# Fitting a minibinder to a SnoaL-like domain-containing protein

A phenylalanine flanked by prolines is the landmark of our site on the target, a SnoaL-like domain-containing protein from Actinomycetes. Around it lie hydrophobic loop residues and a scattering of charged side chains.

The target sequence: MTTDTSTATTETIEAIEQAEAAWLVALTESEEAIAALLLEDSRAVHGPVGKIDDGRTFAHFTWTRRRHVFTRAEQLSITVRGTTAITTCLQEMHIIFDESLPPFPVQETVTRVWEETSEGWRLAHLHQSKRMPPV

The starting minibinder, 73 residues long: MRKLTEEEFIELFDKIFESLDPYKEVAEVLLEQTDDKNYKKWIKYFKDNPDEDNIEFLYYLLIDIYYILFIKQ

Co-folded model of the target and the binder:
Amino acid sequence: MTTDTSTATTETIEAIEQAEAAWLVALTESEEAIAALLLEDSRAVHGPVGKIDDGRTFAHFTWTRRRHVFTRAEQLSITVRGTTAITTCLQEMHIIFDESLPPFPVQETVTRVWEETSEGWRLAHLHQSKRMPPV
Amino acid sequence: MRKLTEEEFIELFDKIFESLDPYKEVAEVLLEQTDDKNYKKWIKYFKDNPDEDNIEFLYYLLIDIYYILFIKQ
């Protein structure tokens, strides 16, 4: 597939959809599940405080300090350019800070960049921005 | 404490990042700006457990409560 072809195959689109779904599941499963979907040199950009973390730091922090008990995404958009895919979505997750508290709901807009490897699609980059709660 | 005007509320956004002392002060003020019991529980948790990582989620609560008070209506 070249970067100038206008059409990704159905198989490629489905693989990206599966990678996106696997990411949402991994966020609720384990640090190891999250890390397994990351490229070794991946980066995570997230706010609102404006952090840039390597993917392993993000996976560890997410699982140990921001444990997800629910994830959902809407309005998934996929753009494929050769062995790179760029996705955007509206994401919601519920986070446990302490077992004595109710889960905290967070809504974000997310861009993810996926790269194709011999083992499947892996996450190269993500950028999460806080959005307003649902009305 | 009385309810803040929008301008006074906006000042909390800058204040929350100044230091851990203003962080707890911001949380104390924010507790009085919502009647939602879940929000109160989360605000109190972050006030009682200050660290640089929890500043982010107190800031998320500022955003959510600001929206509810001044935008959603």
């Amino acid at each position: 597939m070249t970067t100038d072809t206008s059409t990704a195959t159905t198989e490629t689109i489905e693989a990206i959809e599966q990678a996106e779904a696997a990411w949402l599941v991994a966020l609720t499963e384990s640090e190891e599940a999250i890390a397994a979907l990351l490229l070794e040199d991946s980066r995570a950009v997230h706010g609102p405080v404006g952090k840039i973390d390597d993917g392993r730091t993000f996976a560890h922090f997410t699982w140990t300090r921001r444990r997800h008990v629910f994830t959902r995404a809407e309005q998934l958009s996929i753009t494929v350019r050769g062995t790179t895919a760029i996705t955007t979505c509206l994401q919601e997750m519920h986070i446990i800070f302490d077992e004595s508290l109710p889960p905290f709901p967070v809504q974000e807009t997310v861009t993810r960049v996926w790269e194709e490897t011999s083992e499947g699609w892996r996450l190269a980059h993500l950028h999460q921005s806080k959005r307003m709660p649902p009305v | 404490m009385r309810k803040l005007t929008e301008e006074e509320f906006i000042e909390l956004f800058d204040k929350i990042f100044e230091s851990l002392d203003p962080y707890k002060e911001v949380a104390e003020v924010l507790l009085e700006q919502t009647d939602d019991k879940n929000y109160k529980k989360w605000i109190k948790y972050f006030k009682d457990n200050p660290d640089e990582d929890n500043i982010e989620f107190l800031y998320y609560l500022l955003i959510d409560i600001y929206y509810i008070l001044f935008i959603k209506q």

None of these binders has been made or tested, so all structures and binding effects are predictions.

In the starting model, the binder's third helix lies along the target from Phe97 to Pro105, a stretch that includes the landmark Phe104. Its fourth helix runs from the target's Arg65, past Pro48 and Lys130, to Val135. Each variant makes one change to the running best, which begins as this design.

## Phe46 to Leu

What happens when leucine replaces Phe46 in the binder's third helix?

Result: Predicted affinity holds about level, and Phe46 stays. Either side chain rests against the target's Phe97, which suggests that this hydrophobic contact does not depend on a pair of aromatic rings.

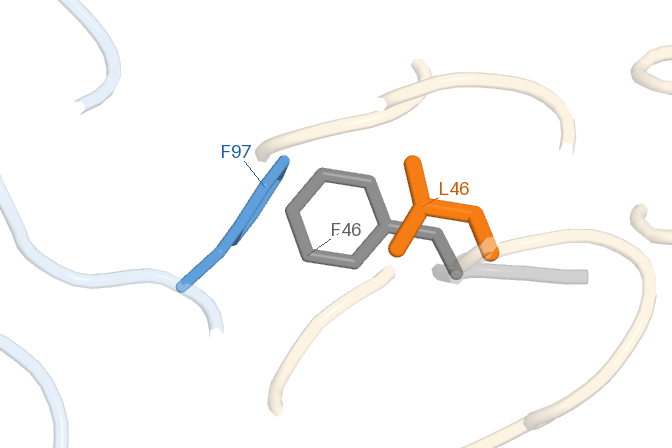
Phe46 to Leu, with the old side chain in gray, the new one in orange and the target's Phe97 in blue. Dashes in these pictures mark polar contacts in a single prediction; the description keeps to bonds found in a majority of the models.

## Trp42 to Leu

How does leucine fare one turn earlier, in place of the binder's Trp42?

Result: The modelled interface deteriorates, and the change is dropped. Tryptophan spreads across the target from Leu101 to Pro105 and hydrogen bonds to the backbone of Pro102. Leucine reaches only Phe104 and has no side-chain donor, so the lost coverage, the lost bond or both may be responsible.

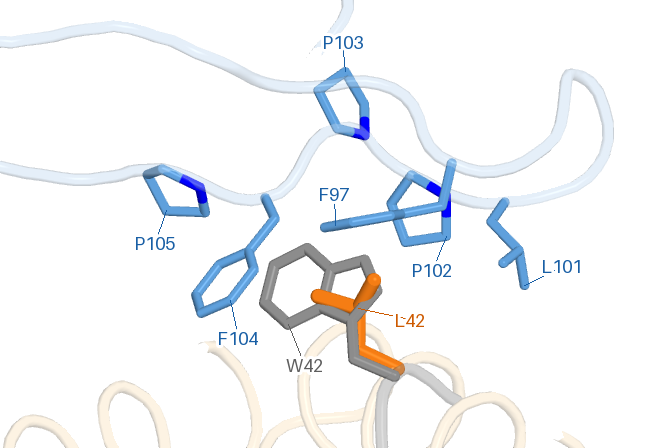
Trp42 to Leu, beside the target's Phe97 and Leu101 through Pro105.

## Glu56 to Tyr

What if Glu56, early in the binder's fourth helix, becomes tyrosine?

Result: There is little difference in predicted affinity, so the glutamate remains. Tyrosine keeps contact with the target's Pro48 and Val49 but not Gly47. Other binder residues both gain and lose contacts, with no evident net benefit.

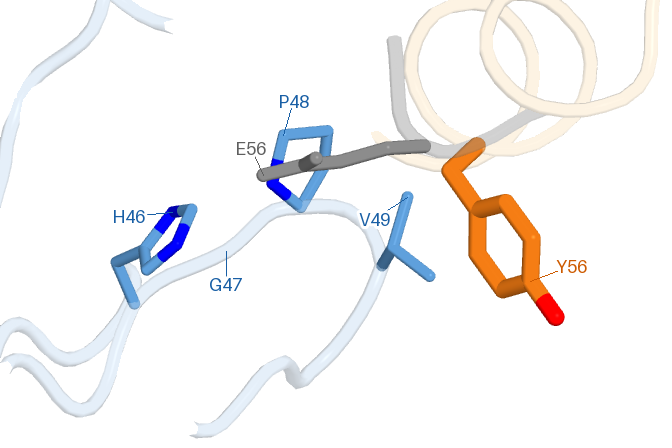
Glu56 to Tyr, with the target's His46 through Val49.

## Leu61 to Tyr

And what does tyrosine do at Leu61, midway along the same binder helix?

Result: Predicted affinity falls, and leucine stays. Both residues touch the target's Phe104, but in the variant the binder's Tyr60 loses that ring and its Tyr67 loses the target's Val135. The bulkier side chain may disturb how the helix sits.

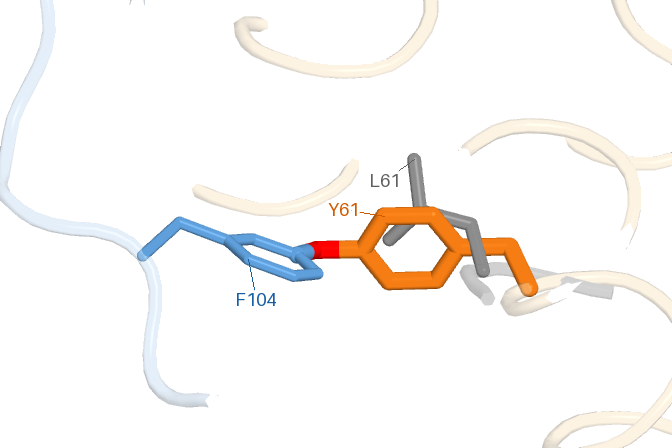
Leu61 to Tyr, next to the target's Phe104.

## Phe57 to Met

What comes of exchanging Phe57, in the binder's fourth helix, for methionine?

Result: Predicted affinity rises, and this variant becomes the running best. Methionine keeps the ring's contacts with the target's Arg66, Phe97 and Phe104 while giving up Ile95. A few contacts elsewhere also disappear, so added contact cannot explain the gain. A slim, flexible hydrophobic chain may simply fit this space more comfortably than a rigid ring.

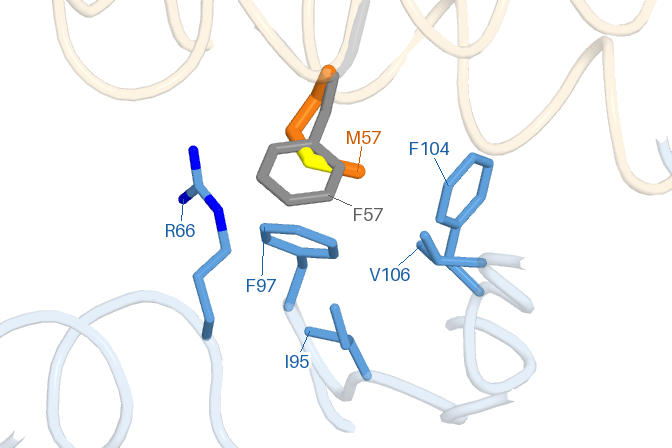
Phe57 to Met, among the target's Arg66, Ile95, Phe97, Phe104 and Val106.

## Asp51 to Glu

What if Asp51, in the loop between the binder's third and fourth helices, is lengthened to glutamate?

Result: The modelled interface is about as good as before, and aspartate is retained. Each acid forms a salt bridge with the target's Arg65, whose long side chain can probably accommodate either reach.

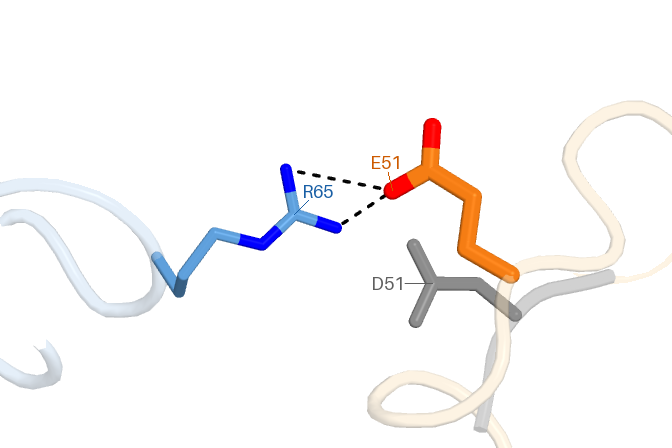
Asp51 to Glu, with the target's Arg65.

## Tyr45 to Ala

How does the binder respond when Tyr45, in its third helix, becomes alanine?

Result: Its predicted affinity falls, so the change is set aside. In the running best, tyrosine lies against the target's Phe97, Asp98 and Leu101 and hydrogen bonds to the Phe97 backbone. Alanine keeps only Leu101, and its methyl group is probably too small to cover this loop.

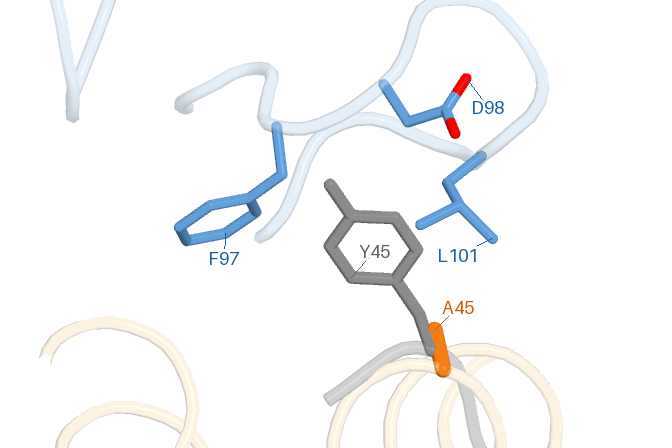
Tyr45 to Ala, beside the target's Phe97, Asp98 and Leu101.

## Asp35 to Glu

What is the effect of glutamate in place of Asp35, in a binder loop?

Result: Predicted affinity is essentially unmoved, and the running best stands. Neither residue makes lasting contact with the target, and the charge is the same, which plausibly leaves the interface undisturbed.

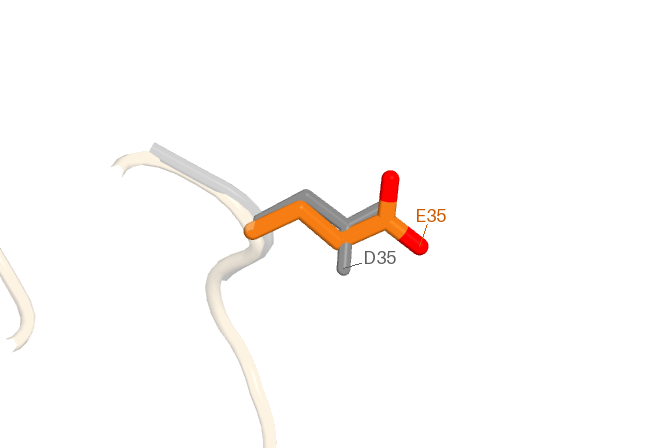
Asp35 to Glu, with no target residue near enough to draw.

## Leu61 to Arg

Back in the binder's fourth helix, what happens when Leu61 becomes arginine?

Result: The modelled interface deteriorates, and Leu61 is kept. Arginine still meets the target's Phe104 and even adds a hydrogen bond to the Pro105 backbone, so the contacts alone do not explain the decline. Since tyrosine also fares worse, the position may prefer a compact, wholly nonpolar side chain.

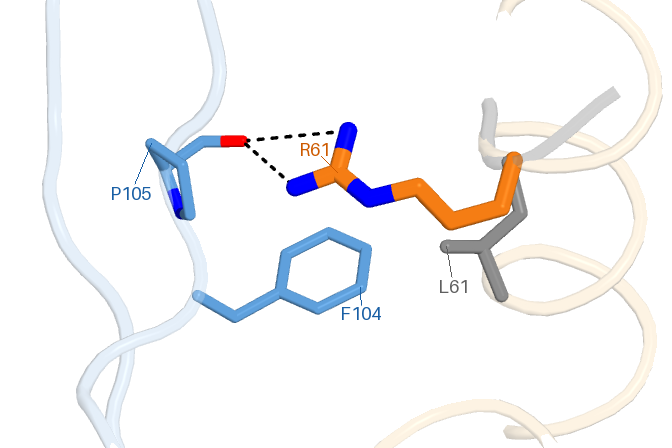
Leu61 to Arg, with the target's Phe104 and Pro105.

## Tyr59 to Gly

What does glycine do in place of Tyr59, also in the binder's fourth helix?

Result: Predicted affinity falls, and the variant is discarded. Tyrosine leans on the target's Pro48, whereas glycine has no stable contact. The binder's Tyr60 also trades its hydrogen bond with the target's Glu108 for one with the Gln107 backbone. Lost packing and glycine's tendency to loosen helices could both contribute.

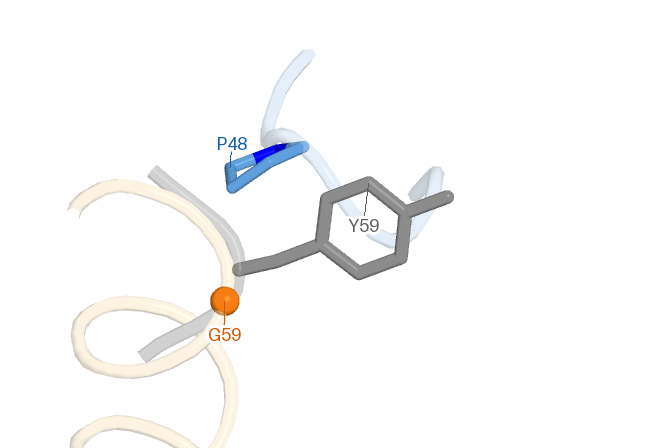
Tyr59 to Gly, next to the target's Pro48.

## Trp42 to Met

How does methionine compare with Trp42 in the binder's third helix?

Result: With methionine the modelled interface deteriorates, so it is not adopted. It touches the target's Phe97, Leu101 and Phe104 but loses the neighboring prolines and the hydrogen bond to Pro102. Like leucine, it offers neither a flat ring nor a side-chain donor, which may be their shared weakness.

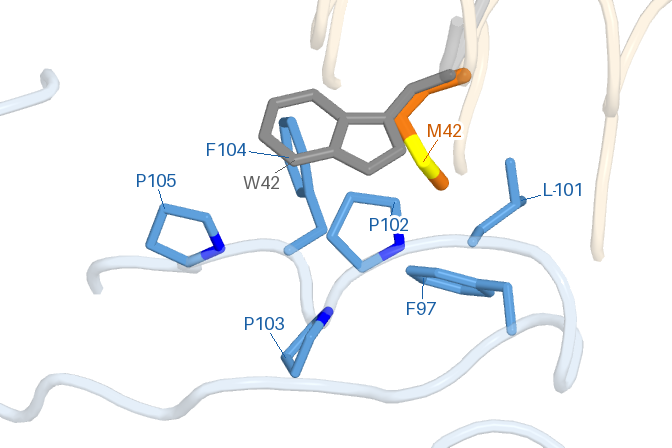
Trp42 to Met, with the target's Phe97 and Leu101 through Pro105.

## Tyr60 to Trp

What if Tyr60, in the middle of the binder's fourth helix, becomes tryptophan?

Result: The modelled interface improves, and Trp60 joins Met57 in the running best. Both rings touch the target's Pro48, Phe104, Val106 and Lys130. Tryptophan lies against Glu108 where tyrosine hydrogen bonds to it, and the binder's Ile68 now reaches the target's Pro133. The broader ring may fill this partly hydrophobic surface well enough to outweigh the lost bond.

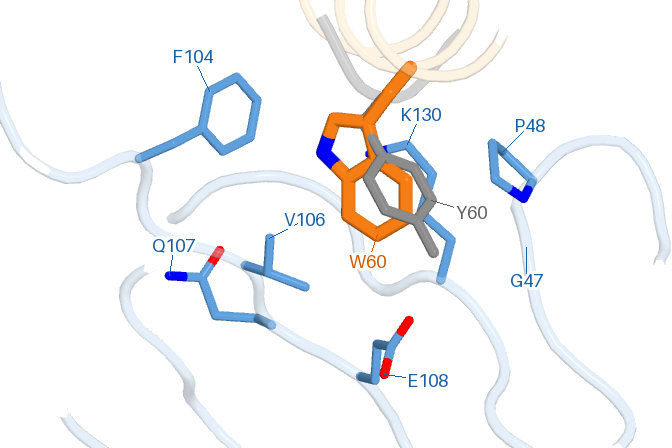
Tyr60 to Trp, among target residues including Pro48, Phe104, Val106, Glu108 and Lys130.

## Asn38 to Arg

What follows when arginine replaces Asn38, early in the binder's third helix?

Result: Predicted affinity falls, leaving asparagine in place. Either residue contacts the target's Pro102, though the binder's Trp42 slips away from the target's Pro103 in the variant. That small shift offers only a tentative explanation.

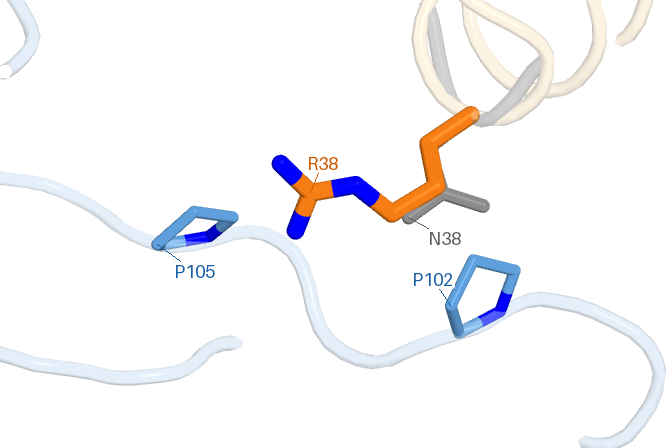
Asn38 to Arg, near the target's Pro102 and Pro105.

## Glu56 to Gln

What happens if Glu56, in the binder's fourth helix, becomes its neutral counterpart, glutamine?

Result: Predicted affinity stays about the same, and Glu56 carries on. In the running best, glutamate touches the target's Pro48, Val49 and Lys51 and forms a salt bridge with Arg66. Glutamine keeps only Val49. Together with the tyrosine variant, this suggests that the charge adds little here, perhaps because water competes for it.

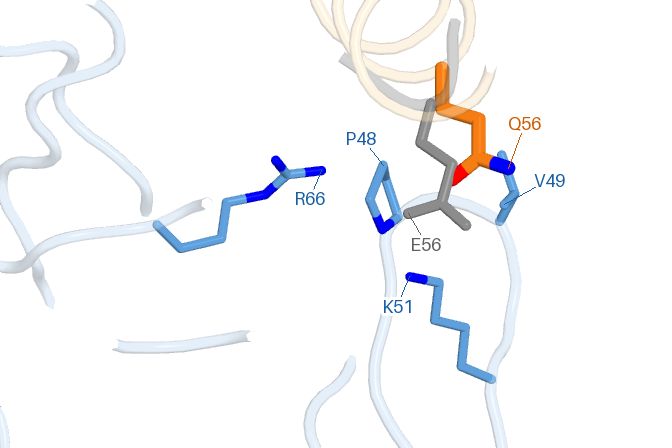
Glu56 to Gln, with the target's Pro48, Val49, Lys51 and Arg66.

## Met57 to Tyr

How does tyrosine fare in place of Met57 on the same binder helix?

Result: The modelled interface deteriorates, so methionine stays. Tyrosine keeps the target's Arg66, Phe97 and Phe104 and regains Ile95, matching the original phenylalanine. Both rings do worse than methionine, which supports the idea that flexibility suits this spot better than bulk.

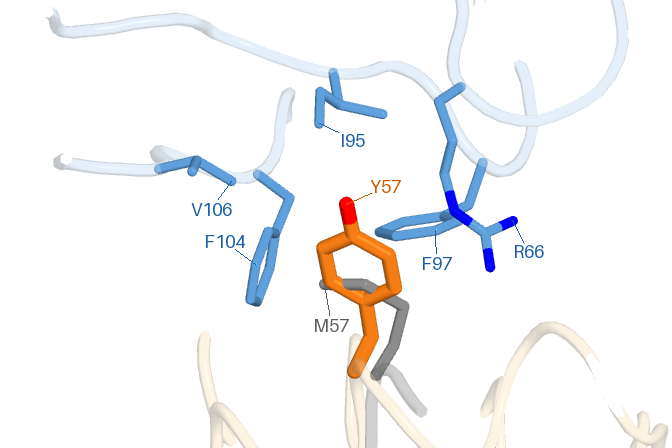
Met57 to Tyr, among the target's Arg66, Ile95, Phe97, Phe104 and Val106.

## Tyr67 to Arg

What if Tyr67, toward the end of the binder's fourth helix, becomes arginine?

Result: Predicted affinity falls sharply, and the change is dropped. Tyrosine rests on the target's Met132 and Pro133. Arginine keeps Met132 but swaps the proline packing for a backbone hydrogen bond. Farther off, the binder's Phe17 and Tyr59 lose the target's Val49. A charged group probably suits this hydrophobic patch poorly, and the distant losses hint that the whole binder shifts.

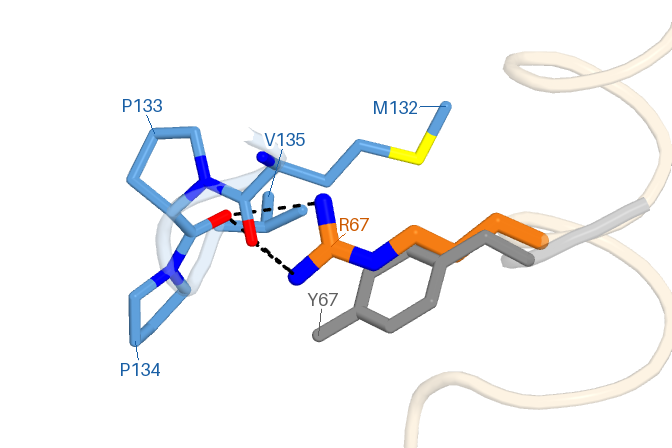
Tyr67 to Arg, beside the target's Met132 through Val135.

## Trp42 to His

What does histidine do in place of Trp42 in the binder's third helix?

Result: Predicted affinity rises, and His42 enters the running best. Histidine gives up the target's Pro103 and Pro105, gains Phe97, and keeps Leu101, Pro102 and Phe104. It also preserves the hydrogen bond to the Pro102 backbone that leucine and methionine lack.

Nearby, the binder's Asn38 now hydrogen bonds to the target's Pro103 backbone, and the binder's Tyr39 and Lys41 reach the target's Phe104 and Pro102 respectively. The binder's Tyr45, however, parts from the target's Phe97. A smaller ring that still donates a hydrogen bond may let its neighbors settle closer.

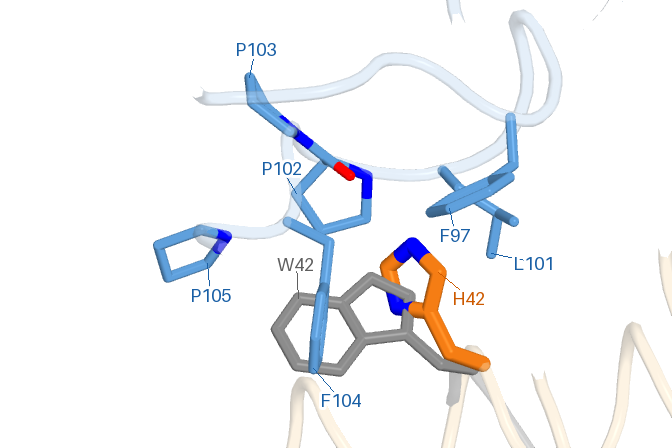
Trp42 to His, alongside the target's Phe97 and Leu101 through Pro105.

## The final design

The best design overall combines Phe57 to Met, Tyr60 to Trp and Trp42 to His. Its predicted affinity is far above that of the start, and its interface is modelled with confidence.

Its sequence: MRKLTEEEFIELFDKIFESLDPYKEVAEVLLEQTDDKNYKKHIKYFKDNPDEDNIEMLYWLLIDIYYILFIKQ

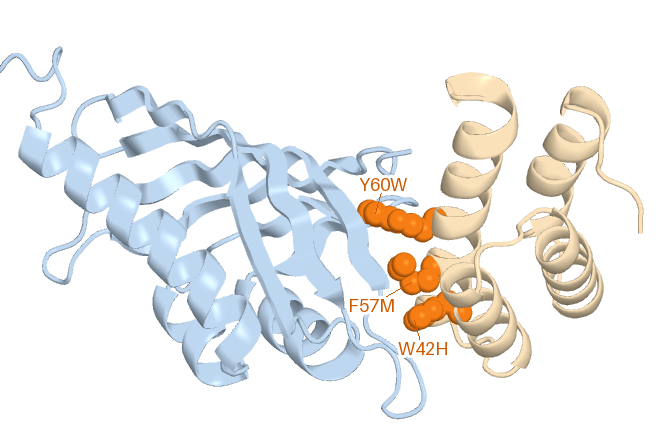
The final complex, with the target in pale blue, the binder in pale orange and the side chains that differ from the start as orange spheres.

## What this target wants from a binder

Along the binder's third helix, the predictions favor a small ring at position 42 that can hydrogen bond to the target's Pro102 backbone, and a large side chain such as tyrosine at 45. Along the fourth, they favor flexible methionine at 57, a broad aromatic ring at 60 and compact leucine at 61. Tyrosine suits both 59, by the target's Pro48, and 67, by its Met132.

The binder's Asp51, Asp53 and Asp64 pair with the target's positive charges in the model, although only Asp51 is varied here, and only to another acid. Binder positions 35, 46, 51 and 56 tolerate the changes tried.

The predictions argue against leucine or methionine at 42, stripping the side chain from 45 or 59, a ring at 57, and tyrosine at 61. They also disfavor arginine at 38, 61 and especially 67, even where it brings a new hydrogen bond.